User: The target is the twitching motility protein PilT from Clostridia: MVKLISGKMGSGKTKRIIQLANEAMEKSAGHVVFIDDDKRHMYDLKHDLRFISMADYPVTSISEFLGFVCGVISNDYDIEHIFIDGLCKVMDCKVTQTPEFVSKLEEISKRYDISFIATISCDELPSELDGYLI

The starting binder is a nanobody, numbered sequentially along its chain: QVQLVESGGGLVQAGGSLRLSCAASGYISSIDLFGWYRQAPGKERELVAGIDTDDGRTYYADSVKGRFTISRDNAKNTVYLQMNSLKPEDTAVYYCAAFRSQRPTSLYWGQGTQVTVSS

The two are predicted to dock like this:
């Protein structure tokens, strides 16, 4: 499944997604991956999980980030959950481009049985994405 | 792949000082953050202090600000926690932690060192 947390910057999205990642670590038999642009969020993650700092990689487009995610999955078949904090920031894209990416994530989610949760900073989410909101 | 060994704990009277050390070995060049955590009996382990290996920026829990100082000696691969003005509520097992992004294991713990502050 694919789920989204949306809202303006400072609305508590990062705190919420960290909480969900910590809960997933407690419940999951498989592996949990957390993708973010700020490594200092590692202090707030209570359980051992795989943290990926996108600041360490020259990813600057949706297609590059999609390839990156597929690379992560191909190297670990035991991944159950992937959390992405700051989706537009890690892809260097505008919110209007996110419906295409979410469509690709849904395909990956179904094919590999992986749960995706991502945050999006925006004033107004594209209406195509309303069904993914939590 | 990363080993952390704490030392310097012990019994100290209130108002006293201790200096904890955490010696890091193994694949340590990729460590992003070090932290000191503590766990009092019956309580959850909590972050006390942290240090960023890239820019040296430090972080402190409110309960220890102004009393504790985290520092790092890159040449010795050692992280320190200077604890001054100790209070009985600082009594806990203190753990060193290392955080490494990009790898399947992102968090490593030491075995802990006991700090006991008597009144």
């Amino acid at each position: 499944m694919v789920k989204l947390i949306s809202g303006k910057m400072g609305s508590g999205k990062t705190k919420r997604i960290i909480q969900l990642a910590n809960e997933a670590m407690e419940k999951s038999a498989g592996h949990v991956v957390f993708i973010d642009d700020d490594k200092r969020h590692m202090y707030d993650l209570k359980h051992d999980l795989r943290f990926i700092s996108m600041a360490d990689y020259p990813v600057t487009s949706i297609s590059e980030f999609l390839g990156f995610v597929c690379g992560v999955i191909s190297n670990d078949y035991d991944i159950e959950h992937i959390f992405i904090d700051g989706l537009c920031k890690v892809m260097d894209c505008k919110v209007t481009q996110t419906p295409e990416f979410v469509s690709k994530l849904e395909e990956i989610s179904k094919r590999y049985d992986i749960s995706f949760i991502a945050t999006i900073s925006c004033d107004e989410l594209p209406s195509e994405l309303d069904g993914y909101l939590i | 792949q990363v080993q952390l060994v704490e030392s310097g704990g012990g019994l100290v009277q209130a108002g006293g000082s201790l200096r904890l050390s955490c010696a890091a070995s193994g694949y340590i060049s990729s460590i992003d953050l070090f932290g000191w955590y503590r766990q009092a009996p019956g309580k959850e382990r909590e972050l006390v202090a942290g240090i960023d290996t890239d820019d040296g920026r430090t972080y402190y829990a409110d309960s220890v600000k102004g009393r504790f100082t985290i520092s790092r000696d890159n040449a010795k691969n050692t992280v320190y926690l200077q604890m001054n003005s100790l209070k009985p509520e600082d009594t806990a097992v203190y753990y060193c932690a290392a955080f490494r992004s990009q790898r399947p294991t992102s968090l490593y713990w030491g075995q802990g060192t006991q700090v006991t502050v008597s009144s």

Reply: All structures and outcomes here are computed predictions rather than laboratory measurements.

User: How would L33I change the binder's engagement with the target?

Reply: It weakens predicted engagement. The mutation moves a side-chain branch closer to the CDR1 backbone, but neither design docks reliably enough for contacts to explain the loss. The starting design remains the current lead.

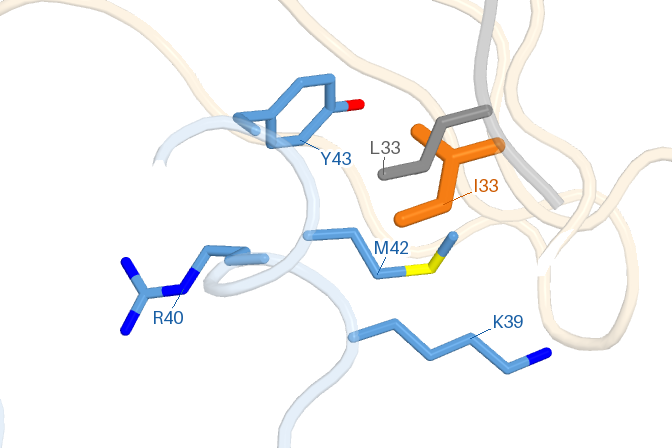
L33I is shown with target K39, R40, M42 and Y43, with the old side chain gray, the new one orange and target residues blue. Only one of the repeated predictions is pictured each time, with dashes for its possible hydrogen bonds; the text goes by what most predictions agree on, which may be fewer bonds.

User: Is L33E bad news for binding?

Reply: Yes, predicted binding suffers. A negative charge replaces the hydrophobic leucine, and the binder's placement stays uncertain. The mutation is dropped.

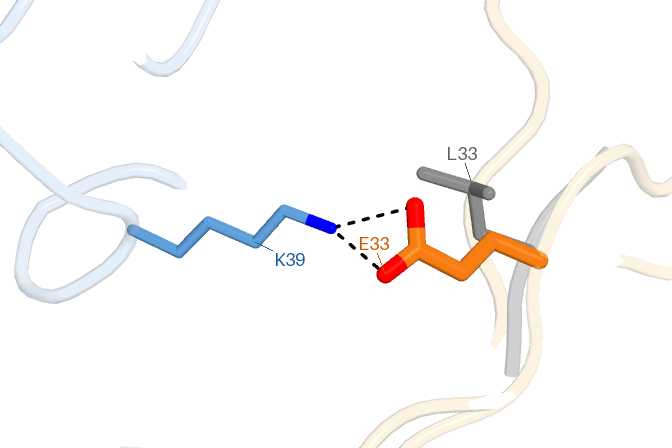
L33E appears with target K39, the old binder overlaid on the new pose.

User: What consequence does L33Q+R57W+P104W have for binding?

Reply: Modelled binding becomes weaker. This mutant puts a polar amide in CDR1 and bulky tryptophans in CDR2 and CDR3. With simultaneous changes and no dependable pose, none can be singled out, and none is kept.

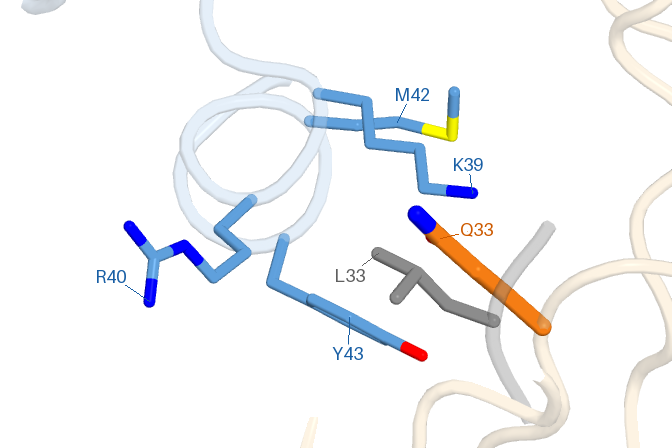
L33Q is shown with target K39, R40, M42 and Y43.

User: Tell me whether the D32Y+F99S+Q102T mutant gains or loses affinity.

Reply: It loses predicted affinity. CDR1 trades an acid for an aromatic ring, while CDR3 loses a ring and shortens a polar side chain. The docking is too uncertain to suggest a cause, and the current lead stands.

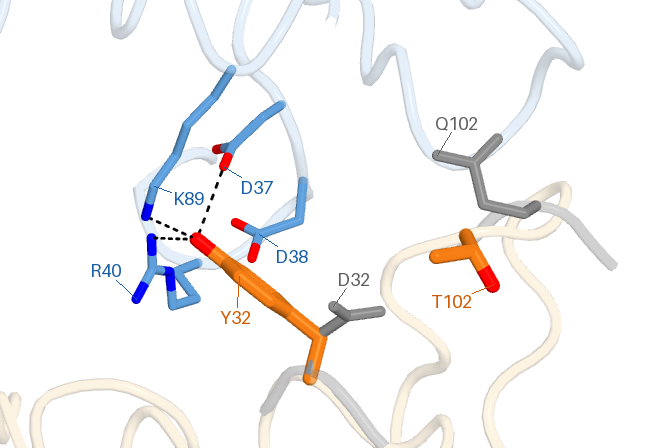
Q102T and D32Y appear with target D37, D38, R40 and K89, the old binder overlaid on the new pose.

User: Does G35Q weaken or strengthen association with the target?

Reply: It is predicted to weaken it. Glutamine adds a side chain at the end of CDR1, where space may be limited, though no reliable structure supports that guess. Glycine stays.

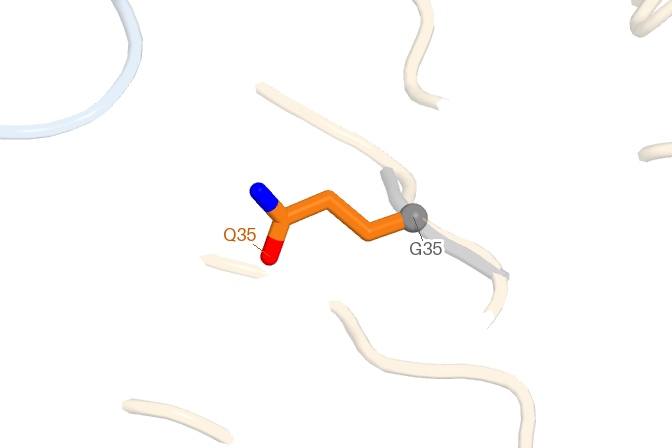
G35Q is shown with the old binder overlaid on the new pose and no target residue close enough to draw.

User: How would L33S change engagement?

Reply: It weakens modelled engagement, again without a trustworthy pose. Small, polar serine joins isoleucine and glutamate in falling short, suggesting that leucine's shape matters along with its hydrophobicity. The starting design is still the current lead.

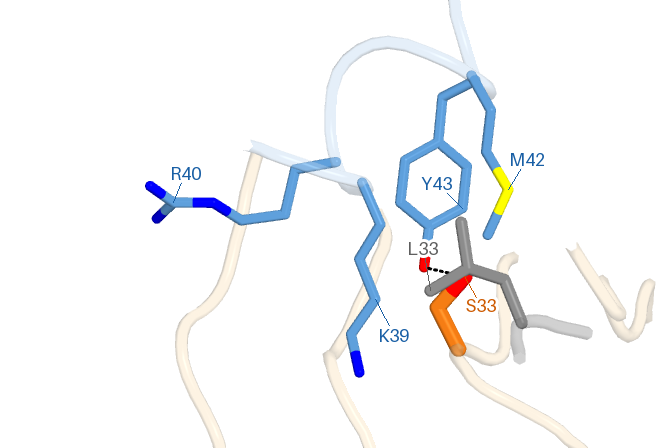
L33S is shown with target K39, R40, M42 and Y43.

User: Is T105I bad news for binding?

Reply: No, good news: predicted binding rises sharply, and this mutant becomes the current lead. The binder now has a credible pose, in which I105 of CDR3 only grazes target D48. That contact does not explain so large a gain. Replacing threonine with a larger, nonpolar side chain may help the loop adopt a shape that fits.

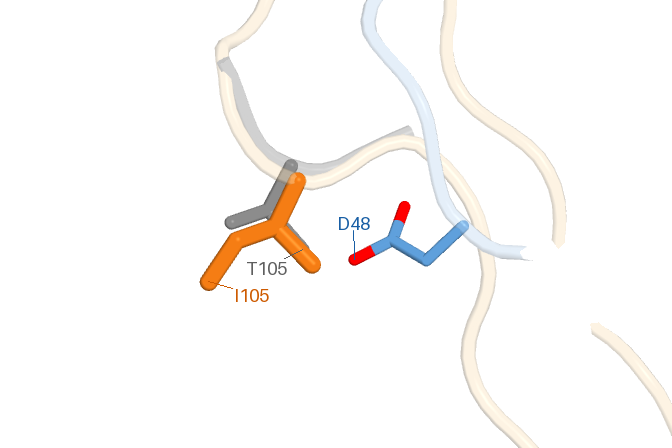
T105I is shown with target D48.

User: What consequence does S101N have for binding?

Reply: Predicted binding becomes weaker. Like serine, this CDR3 asparagine rests against target M42 and F51, and it adds a hydrogen bond to the F51 backbone. However, the pose shifts. Binder D32 gains a backbone hydrogen bond to target K39, and binder P104 and I105 settle against target D48 and M42, respectively.

Meanwhile, binder Y37 and Q102 lose hydrogen bonds to the backbones of target Y43 and F51, and binder E44 loses its salt bridge to target K46. The losses seem to outweigh the gains, and the current lead keeps T105I alone.

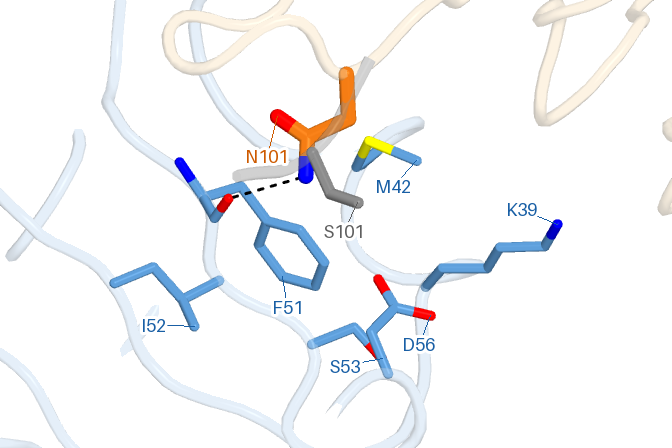
S101N is shown with target residues including K39, M42 and F51.

User: Tell me whether S101N+P104G+L107Y gains or loses affinity.

Reply: It gains predicted affinity, and all three CDR3 mutations join T105I in the current lead. N101 again bonds to the backbone of target F51. G104, like proline, only skims target D48, L49 and R50. Y107 lies against target H47, whereas leucine contacted target D48 through packing and a backbone hydrogen bond. Binder I105 now nestles against hydrophobic target M42 and L45.

There are apparent costs: binder R103 approaches the likewise positive target R50, binder D32 stops packing against target K39, and the binder's E44 salt bridge and Q102 backbone bond disappear again. Glycine's flexibility or tyrosine's ring may seat the loop better, but their contributions cannot be separated.

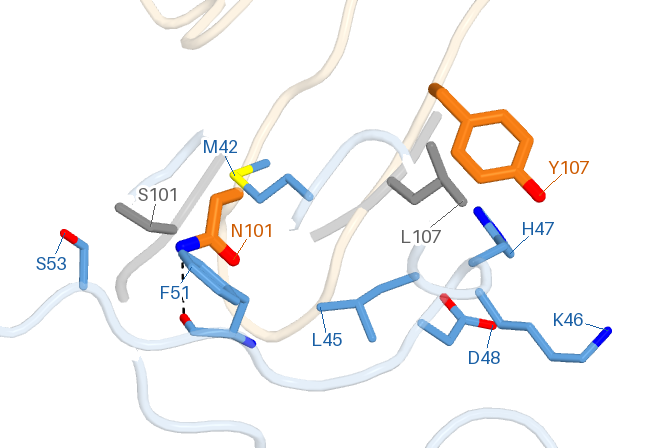
S101N and L107Y appear with target residues including M42, L45, H47, D48 and F51.

User: Does R57K weaken or strengthen the association?

Reply: Neither, as modelled. The CDR2 arginine only brushes target D38, and lysine keeps the positive charge without any persistent contact, so little seems to be at stake. The current lead retains R57.

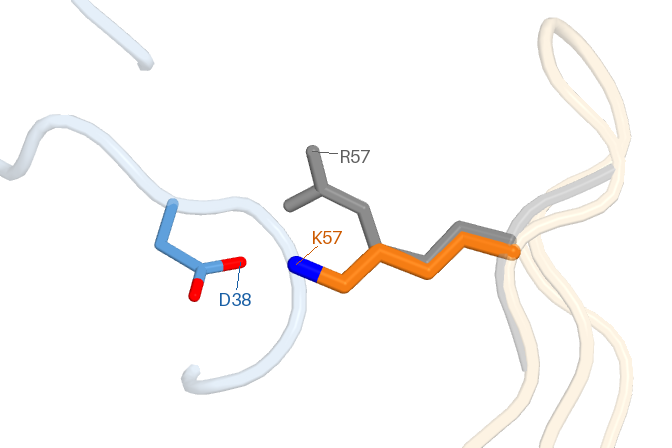
R57K is shown with target D38.

User: How would F34Y change engagement?

Reply: It leaves predicted engagement about the same. Either CDR1 residue hydrogen-bonds to target Y43 through its own backbone, which probably makes the extra hydroxyl unimportant. F34 stays.

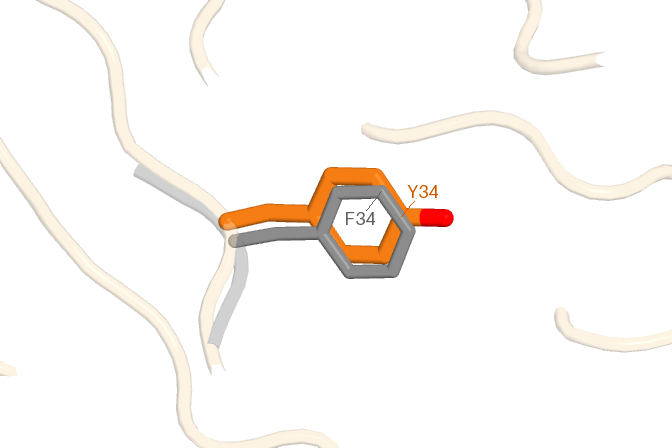
F34Y is shown with no target residue close enough to draw.

User: Is F99L bad news for binding?

Reply: No, computed binding rises, and F99L joins the current lead. Leucine preserves this CDR3 position's packing against target M42 and Y43, while binder Y107 gains hydrogen bonds to the backbones of both. The smaller hydrophobic side chain may give that tyrosine room to reach them.

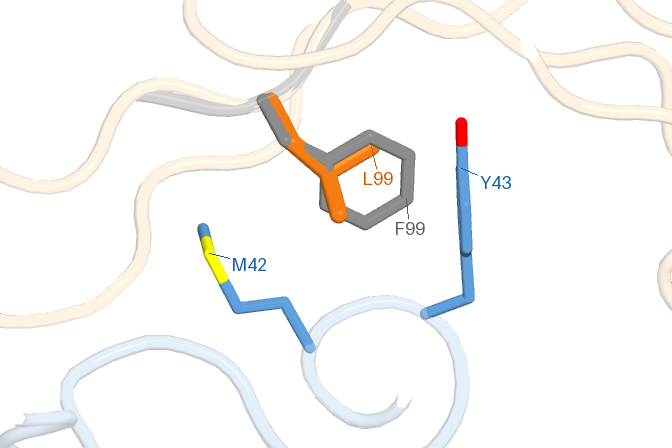
F99L is shown with target M42 and Y43.

User: What consequence does F34Y have now that L99 is present?

Reply: Essentially none; predicted binding is about unchanged. The backbone hydrogen bond to target Y43 persists, and the hydroxyl again adds no target contact. The current lead keeps phenylalanine.

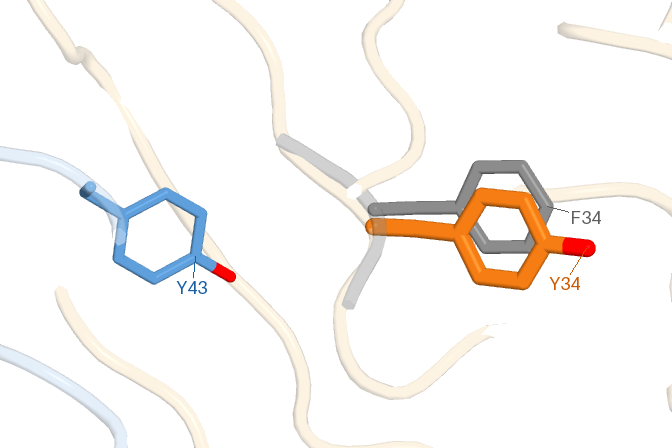
F34Y is shown with target Y43.

User: Tell me whether G104E gains or loses affinity.

Reply: It loses predicted affinity. Glutamate presses against target D48 and L49, which glycine only skims, and binder R103 gains a salt bridge to target D76. Those additions alone do not explain a loss. Placing an acid beside D48, or restricting CDR3's flexibility, may cost more than they provide. G104 stays.

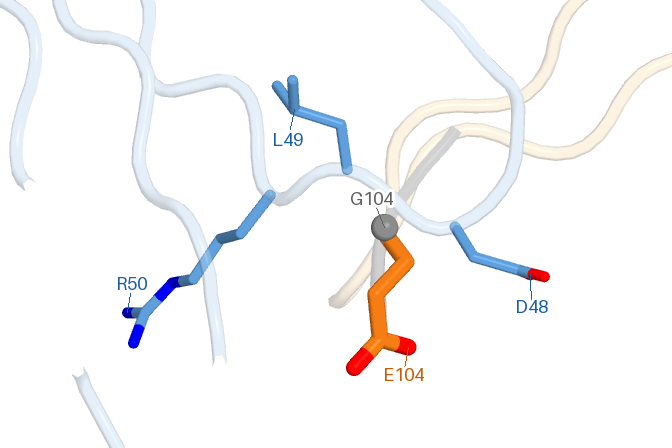
G104E is shown with target D48, L49 and R50.

User: Does N101A weaken or strengthen the association?

Reply: It weakens the modelled association, so N101 stays. Alanine still sits against target M42 and F51, and binder D32 gains contact with M42, but the hydrogen bond to the F51 backbone is gone. That bond probably helps in this version of CDR3, although it is not enough to make S101N beneficial in the earlier loop.

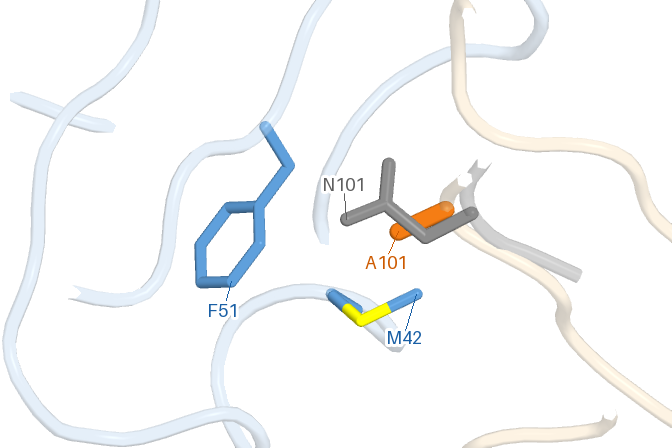
N101A is shown with target M42 and F51.

User: How would G35L change engagement?

Reply: It greatly weakens predicted engagement, and glycine stays. Leucine pushes against target Y43, which glycine scarcely reaches. Y43 loses its hydrogen bonds with the backbones of binder F34 and I51, along with its packing against framework Y37.

Binder D32 gains contacts with target K39 and M42, while binder R57 nears the similarly charged target R40. Leucine likely takes space that Y43 needs, an interpretation consistent with G35Q also faring worse.

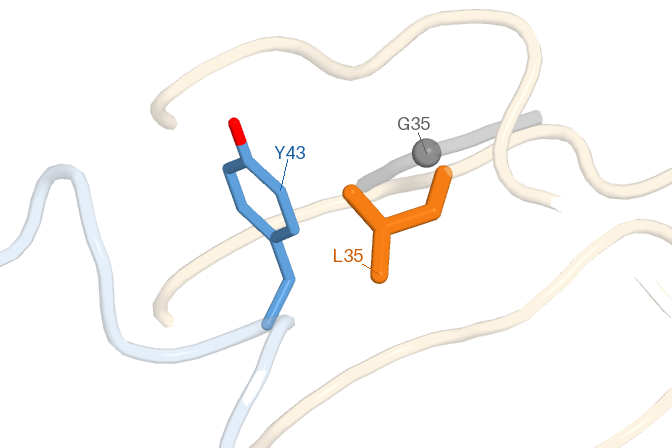
G35L is shown with target Y43.

User: Which design comes out best overall?

Reply: The F99L+S101N+P104G+T105I+L107Y mutant, which has a confidently modelled interface and far better predicted binding than the start. Its sequence is: QVQLVESGGGLVQAGGSLRLSCAASGYISSIDLFGWYRQAPGKERELVAGIDTDDGRTYYADSVKGRFTISRDNAKNTVYLQMNSLKPEDTAVYYCAALRNQRGISYYWGQGTQVTVSS

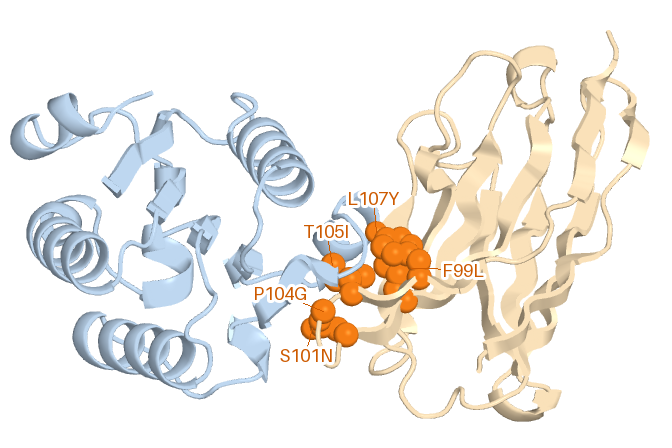
The final complex shows the target in pale blue and the binder in pale orange, with side chains that differ from the start as orange spheres.

User: What does this target want from a binder?

Reply: The predictions favor a snug fit around the target's helical M42 and Y43. Binder L33 and L99 supply hydrophobic packing against both, and leucine is preferred to the alternatives tried. Binder Y37, L47 and Y59 surround Y43, the backbones of binder F34 and I51 hydrogen-bond to it, and G35 appears to leave it room. Acidic binder D32, D52 and D54 form salt bridges with target K39, though none is tested alone.

In CDR3, the predictions favor hydrophobic I105, which contacts target M42, L45 and F51 while its backbone bonds to target H47, D48 and L49. They also favor N101 and Y107, whose side chains hydrogen-bond to the target's backbone, in combination with flexible G104.

Conservative swaps at binder positions 34 and 57 make little predicted difference. The changes to avoid are replacing L33, trimming N101 to alanine, putting glutamate at 104 and, above all, adding bulk at 35.